Q: The target is a DUF3006 domain-containing protein from Paenibacillus: MRKGIIDRIEGEYAVIEFDGKTEDVLRSELPAEVKAGDTLVFGEGKVIIDTEATASRKEEIDSLMDELFEE

The starting design is an 84-residue minibinder: MSEEERRERLINIVKRLAELGRLRSPEFIEVVDRIVELRGPSLLKRAGMVLVEAAKEGSRKYEDFYISMLKKVIEEYLEEKAAQ

Here is the predicted structure of the unmutated complex.
């Protein structure tokens, strides 16, 4: 199984980063709801959104933003 | 909290936001290092806000734009400092 992060969507392709290197993957091969920043897991001909990893990164960013404004 | 503790806390936040973001160019690294070296609390807060936006973007497509925003934050800080 491979994990990747969507860098961006460009037309029919998603640019996905695996271990610091990018690959173009047809959007039709991905869940319809994917967006930049989503973590994906590839295995056995299936692709799923790793919702825990996606949410964890988002929560850490939000937490650091809150800390930025603390006195 | 002392001024020094506040600065160290803000520096750690800025560094972590840069690590969580996806921007990796040498120019980006240099700009973040410059911000950390300058250590101004107002600068660190404003740079942190830019880094939050860059991290939420989740893409390297707009890296030049975010580098430009960070450079502008540095310039404004230096102008404010010079006016005091």
């Amino acid at each position: 199984m491979r994990k990747g992060i969507i860098d961006r969507i460009e037309g029919e392709y998603a640019v996905i980063e695996f271990d610091g290197k990018t690959e173009d993957v047809l959007r039709s091969e991905l869940p319809a709801e994917v967006k930049a920043g989503d973590t994906l897991v590839f295995g056995e001909g299936k692709v799923i959104i790793d919702t825990e990893a996606t949410a964890s990164r988002k929560e850490e960013i939000d937490s650091l933003m809150d800390e930025l404004f603390e006195e | 909290m002392s001024e020094e503790e506040r600065r160290e806390r803000l520096i750690n936040i800025v560094k972590r936001l840069a690590e969580l973001g996806r921007l990796r160019s040498p120019e980006f690294i240099e700009v973040v290092d410059r911000i950390v070296e300058l250590r101004g609390p107002s600068l660190l807060k404003r740079a942190g806000m830019v880094l939050v936006e860059a991290a939420k973007e989740g893409s390297r497509k707009y890296e030049d734009f975010y580098i430009s925003m960070l450079k502008k934050v540095i310039e404004e800080y230096l102008e404010e400092k010079a006016a005091q």

What does the site look like?

A: A target helix offers hydrophobic Ile61, Leu64, Met65, Leu68 and Phe69 among acidic residues, and nearby strands add Asp7 and Glu17. All structures and binding effects here are computed predictions, so experiments might disagree. Each variant changes the best binder so far, called the reference.

Q: Is L10F with I13T and V52M deleterious to binding?

A: Yes, it is predicted to be deleterious. In the reference, binder Ile13 rests against target Leu64, Glu67 and Leu68, while Leu10 grazes target Leu68 and Val52 meets target Met65. The variant has no reliable pose. Smaller, polar threonine may weaken the packing, though any of the changes could contribute.

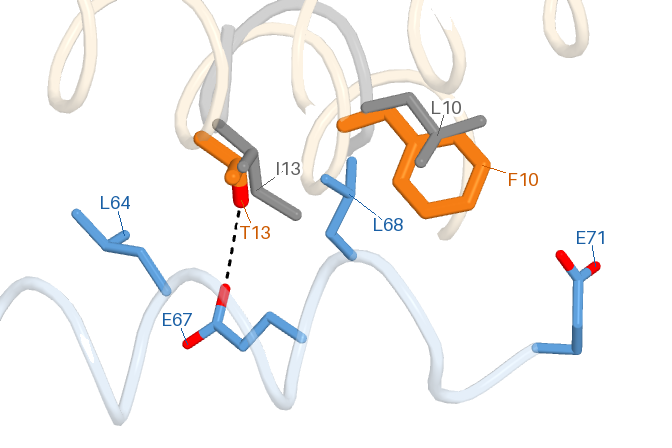
I13T and L10F near target Leu64, Glu67 and Leu68, with old side chains gray, new ones orange and target residues blue. The close-ups each come from a single predicted structure, whose polar contacts are dashed; the description keeps to bonds found in a majority of the models.

Q: Could R9Y, R22K and K45L cost the binder some grip?

A: Yes, the predicted grip loosens greatly. Binder Arg9 forms a salt bridge with target Glu70, Arg22 with target Asp7 and Glu17, and Lys45 with target Glu71. The new contacts are uncertain, but removing two positive charges probably suits this acidic surface poorly.

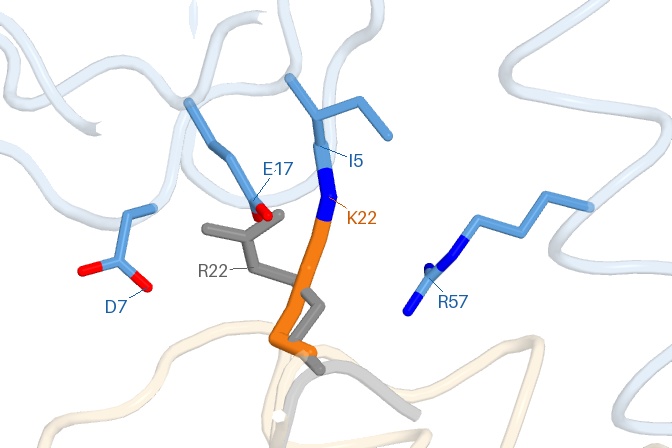
R22K beside target Ile5, Asp7 and Glu17.

Q: What happens to binding with I11V, K56Y and G58N?

A: Predicted binding stays about level. Binder Lys56 and Gly58 only skim the target, whereas Tyr56 meets target Ile61 and hydrogen-bonds to Asp62, and Asn58 hydrogen-bonds to target Arg57 and the Gly37 backbone. Binder Ser59 loses some contact with target Asp7, perhaps offsetting those gains. Position 11 makes no steady contact, and the reference stays.

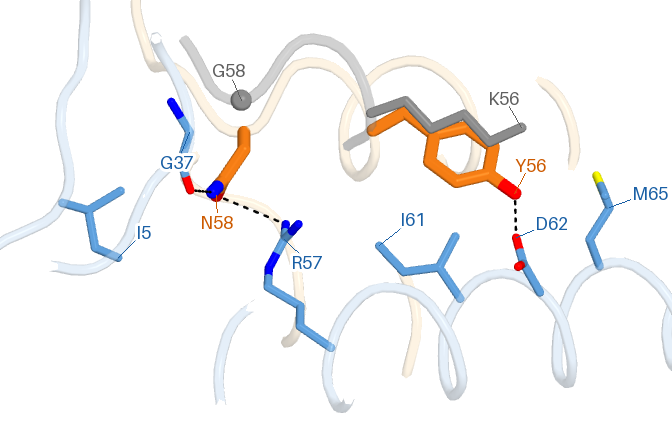
G58N and K56Y near target Gly37, Arg57, Ile61 and Asp62.

Q: Do V52L, K56Y and L78E sacrifice binding strength?

A: No, modelled strength is roughly preserved. Binder Leu52 lies against target Met65 as valine does, and Tyr56 engages target Ile61, Asp62 and Met65. Position 78 has no lasting contact. The added contacts bring no clear gain, and the changes are not kept.

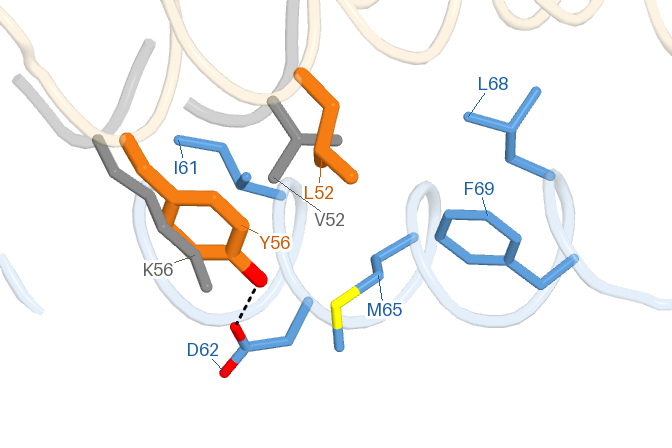
K56Y and V52L near target Ile61, Asp62 and Met65.

Q: Is K56Y with R60D deleterious?

A: Yes, predicted binding is weaker, with no dependable pose. Binder Arg60 pairs with target Glu17, which aspartate would tend to repel. Since K56Y also appears in two neutral variants, R60D is the likelier cause.

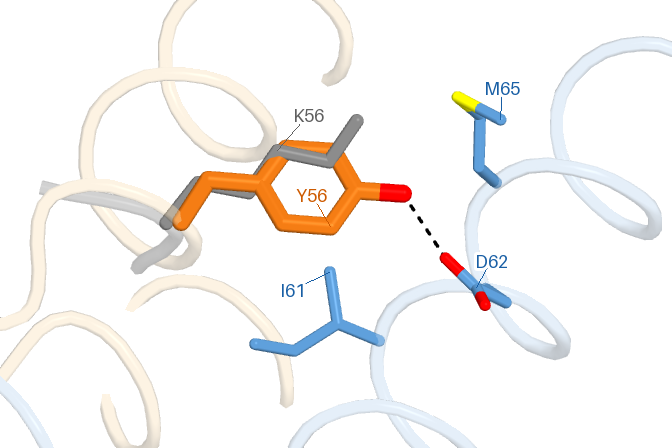
K56Y beside target Ile61, Asp62 and Met65.

Q: Could R22I, M49H and K61R loosen the grip?

A: Yes, it is expected to loosen. Isoleucine cannot reproduce binder Arg22's salt bridges to target Asp7 and Glu17. Binder Met49 also covers target Phe69, and Lys61 leans on target Arg8. With the variant's placement unresolved, lost charge pairing is only one plausible cause.

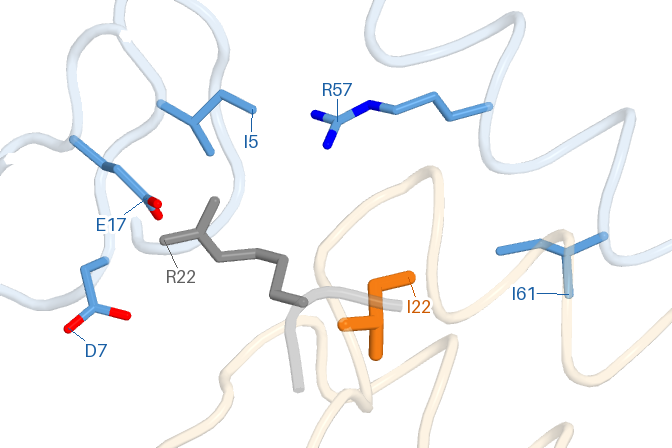
R22I near target Ile5, Asp7 and Glu17.

Q: Suppose I introduce R16F and R60Y. What happens?

A: Predicted binding decreases sharply. Binder Arg16 pairs with target Glu60, and Arg60 with target Glu17. No clear pose emerges, but uncharged rings can form neither salt bridge, which may weaken the hold on both helix and strands.

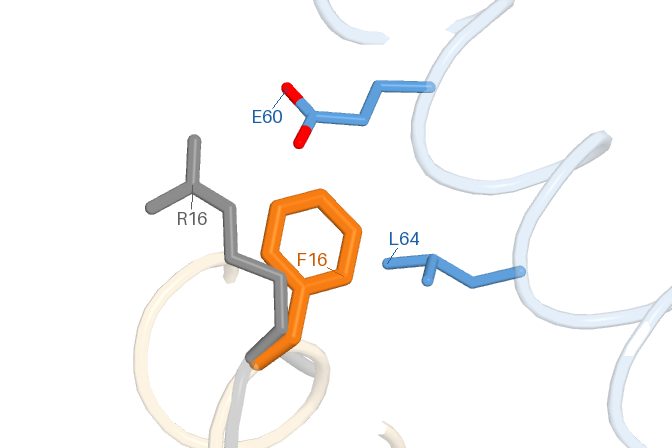
R16F near target Glu60 and Leu64, with the variant laid onto the reference pose.

Q: Do L10Y, L44N and E57D sacrifice strength?

A: Yes, computed strength falls. Binder Leu10 and Leu44 only brush target Leu68, and Glu57 brushes target Ala36. Such light contacts do not explain the loss, and the new arrangement is uncertain.

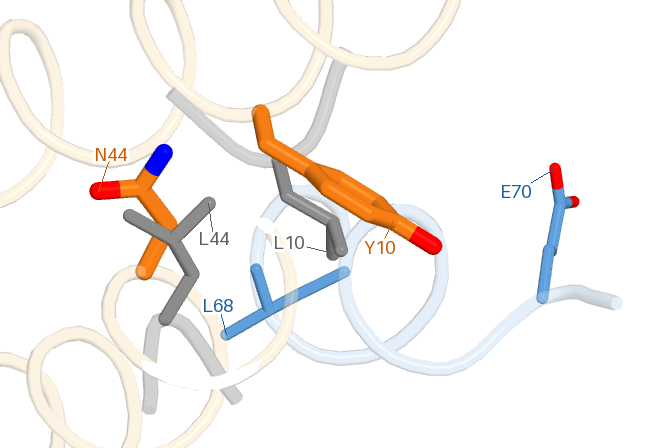
L10Y and L44N near target Leu68 and Glu70.

Q: Are L17H, L20R and V52L deleterious together?

A: Yes, the prediction is strongly deleterious. Binder Leu17 sits against target Leu64, and Leu20 against target Glu60 and Ile61. The variant cannot be placed reliably. As V52L is tolerated in another combination, putting polar residues in these two leucine positions is the likelier problem.

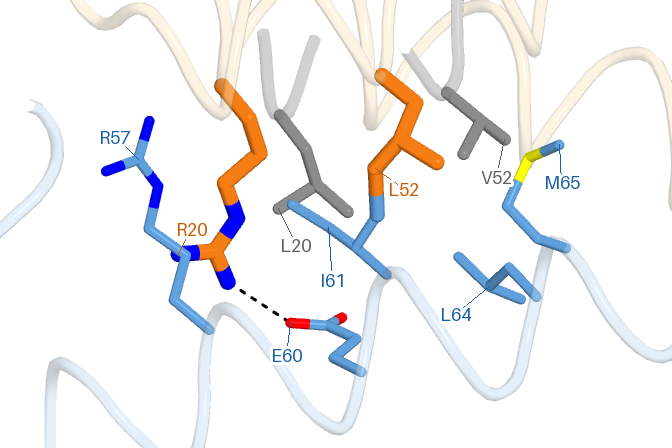
L20R and V52L near target Glu60, Ile61 and Met65.

Q: Could L20F and K56E cost some grip?

A: Yes, the modelled grip loosens. Phenylalanine may crowd binder Leu20's spot beside target Glu60 and Ile61, while Glu56 would bring negative charge near target Asp62. Without a trustworthy pose, both remain inferences.

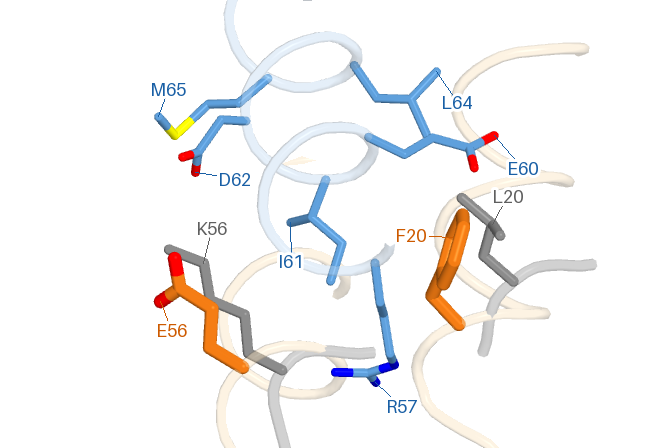
L20F and K56E near target Glu60, Ile61 and Asp62.

Q: How does binding respond to L10F, L20R and K61R?

A: It is predicted to decrease greatly, leaving no settled pose. Binder Leu10 and Lys61 border target Leu68 and Arg8, respectively. Both variants carrying L20R fare very poorly, suggesting that leucine's packing matters more there than a positive charge near target Glu60, though neither isolates that change.

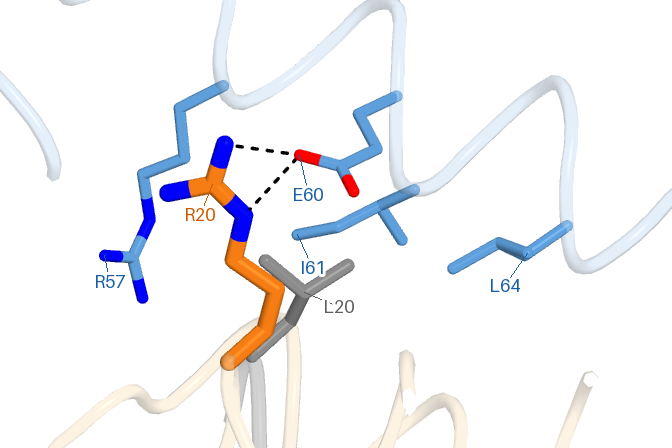
L20R among target Arg57, Glu60, Ile61 and Leu64.

Q: Does R16Q with G58R sacrifice strength?

A: Yes, predicted strength drops. Glutamine gives up binder Arg16's salt bridge to target Glu60, and arginine may fit poorly where binder Gly58 approaches target Gly37 and Arg57. The new geometry is too uncertain to tell.

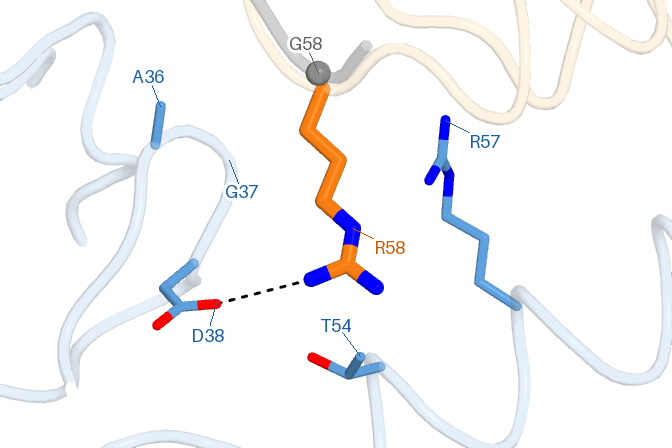
G58R near target Ala36, Gly37 and Arg57.

Q: Is L17F with G58E deleterious?

A: Yes, it is computed to be deleterious, with no well-defined pose. A ring may disturb binder Leu17's fit against target Leu64, or glutamate may be too long for the space around binder position 58.

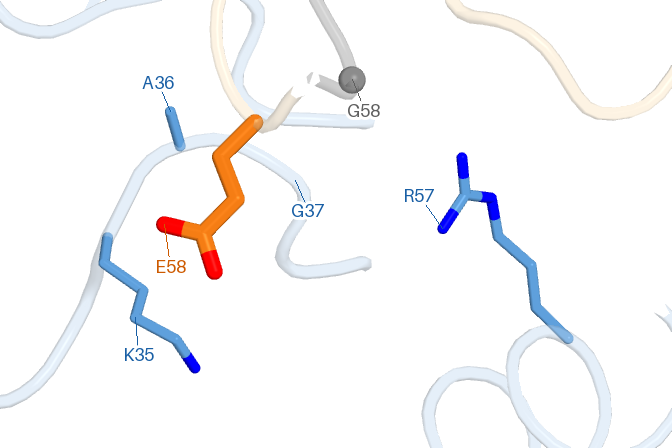
G58E near target Lys35, Ala36, Gly37 and Arg57.

Q: Could R16E, L17Y and K61E weaken the grip?

A: Yes, the predicted grip loosens severely. Binder Arg16's attraction to target Glu60 would become repulsion, while the other changes may disturb packing against target Leu64 and Arg8. No reliable pose is available to check this.

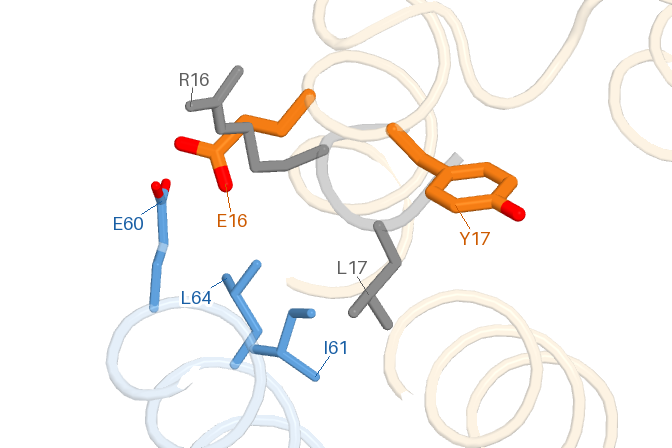
L17Y and R16E near target Glu60, Ile61 and Leu64, with the variant laid onto the reference pose.

Q: What happens if I introduce R9H, K56R and G58N?

A: Predicted binding increases, and this becomes the reference. Binder His9 hydrogen-bonds to target Glu67, giving up Arg9's bridge to target Glu70, while binder Arg6 gains hydrogen bonds to the target backbone at Glu67, Leu68 and Glu70. Binder Arg56 forms a salt bridge with target Asp62, which lysine hardly reaches, and Asn58 again bonds to target Gly37 and Arg57. These polar links plausibly help, but G58N also occurs in a neutral variant, and no single change can take the credit.

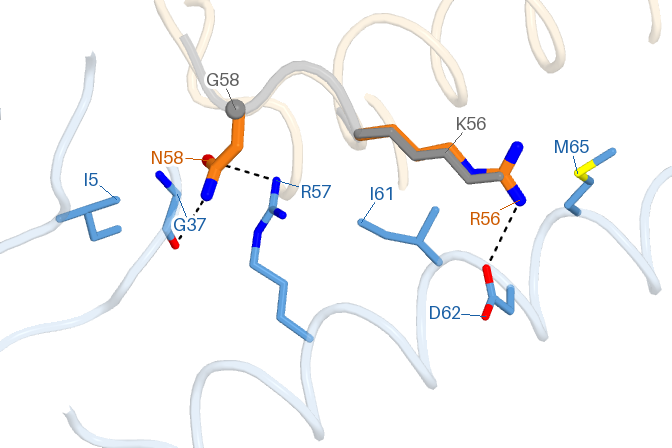
G58N and K56R near target Gly37, Arg57, Ile61 and Asp62.

Q: Does adding K15R, G21S and P41L sacrifice strength?

A: No, modelled strength improves, and all three carry forward. Binder Ser21 only grazes target Arg57, as glycine does, and positions 15 and 41 make no steady contact before or after. The contacts leave this gain unexplained.

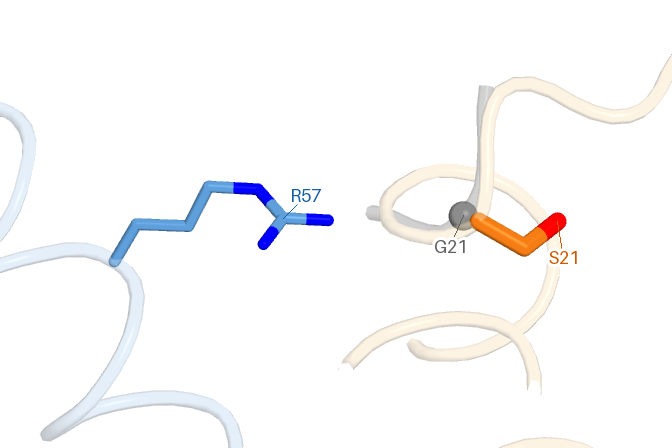
G21S beside target Arg57.

Q: Is adding E57I and M69E deleterious?

A: No, it is predicted to be advantageous, so both join the reference. Neither binder position holds a steady contact with the target in either form, so the interface offers no direct explanation.

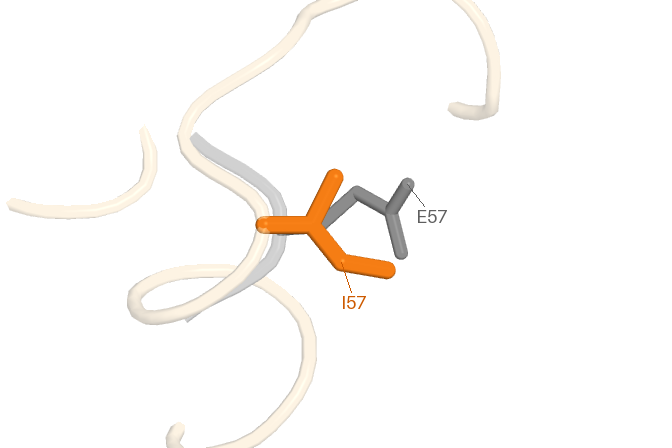
E57I, with no target residue close enough to be drawn.

Q: Which design comes out best overall?

A: The one carrying R9H, K15R, G21S, P41L, K56R, E57I, G58N and M69E. It is predicted to bind far better than the start, with a confidently modelled interface.

Its sequence is: MSEEERREHLINIVRRLAELSRLRSPEFIEVVDRIVELRGLSLLKRAGMVLVEAARINSRKYEDFYISELKKVIEEYLEEKAAQ

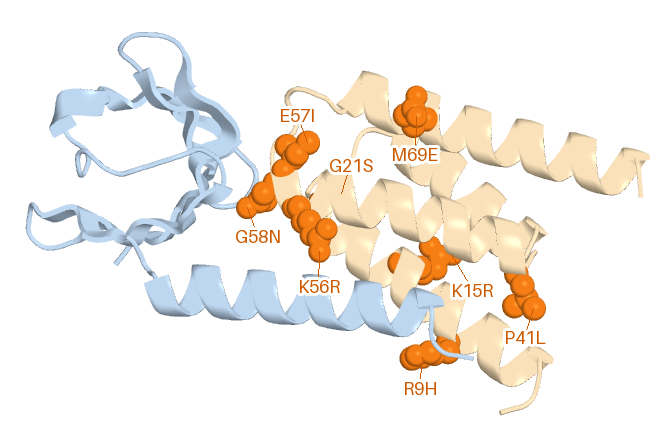
The final complex, with the target pale blue, the binder pale orange and side chains that differ from the start as orange spheres.

Q: What does this target want from a binder?

A: The predictions favor a hydrophobic center of nonaromatic side chains along the target helix. Binder Leu10, Ile13 and Leu17 cover target Leu64 and Leu68, while binder Leu20, Met49, Val52 and Ala55 meet target Glu60, Phe69, Met65 and Ile61, respectively.

Around that center, they favor positive charges: binder Arg16 for target Glu60, Lys45 for target Glu71, Arg56 for target Asp62, and Arg22, Arg24 and Arg60 for the target's Asp7 and Glu17 patch. Hydrogen bonds complete the interface, from binder Arg6 and His9 to the end of the target helix, Asn58 to target Gly37 and Arg57, and Ser59 to target Asp7.

They disfavor variants that replace binder Arg16, Arg22 or Arg60, put polar or aromatic residues at 17 or 20, or place long charged side chains at 58. Because every variant combines changes, these preferences for individual positions remain inferences.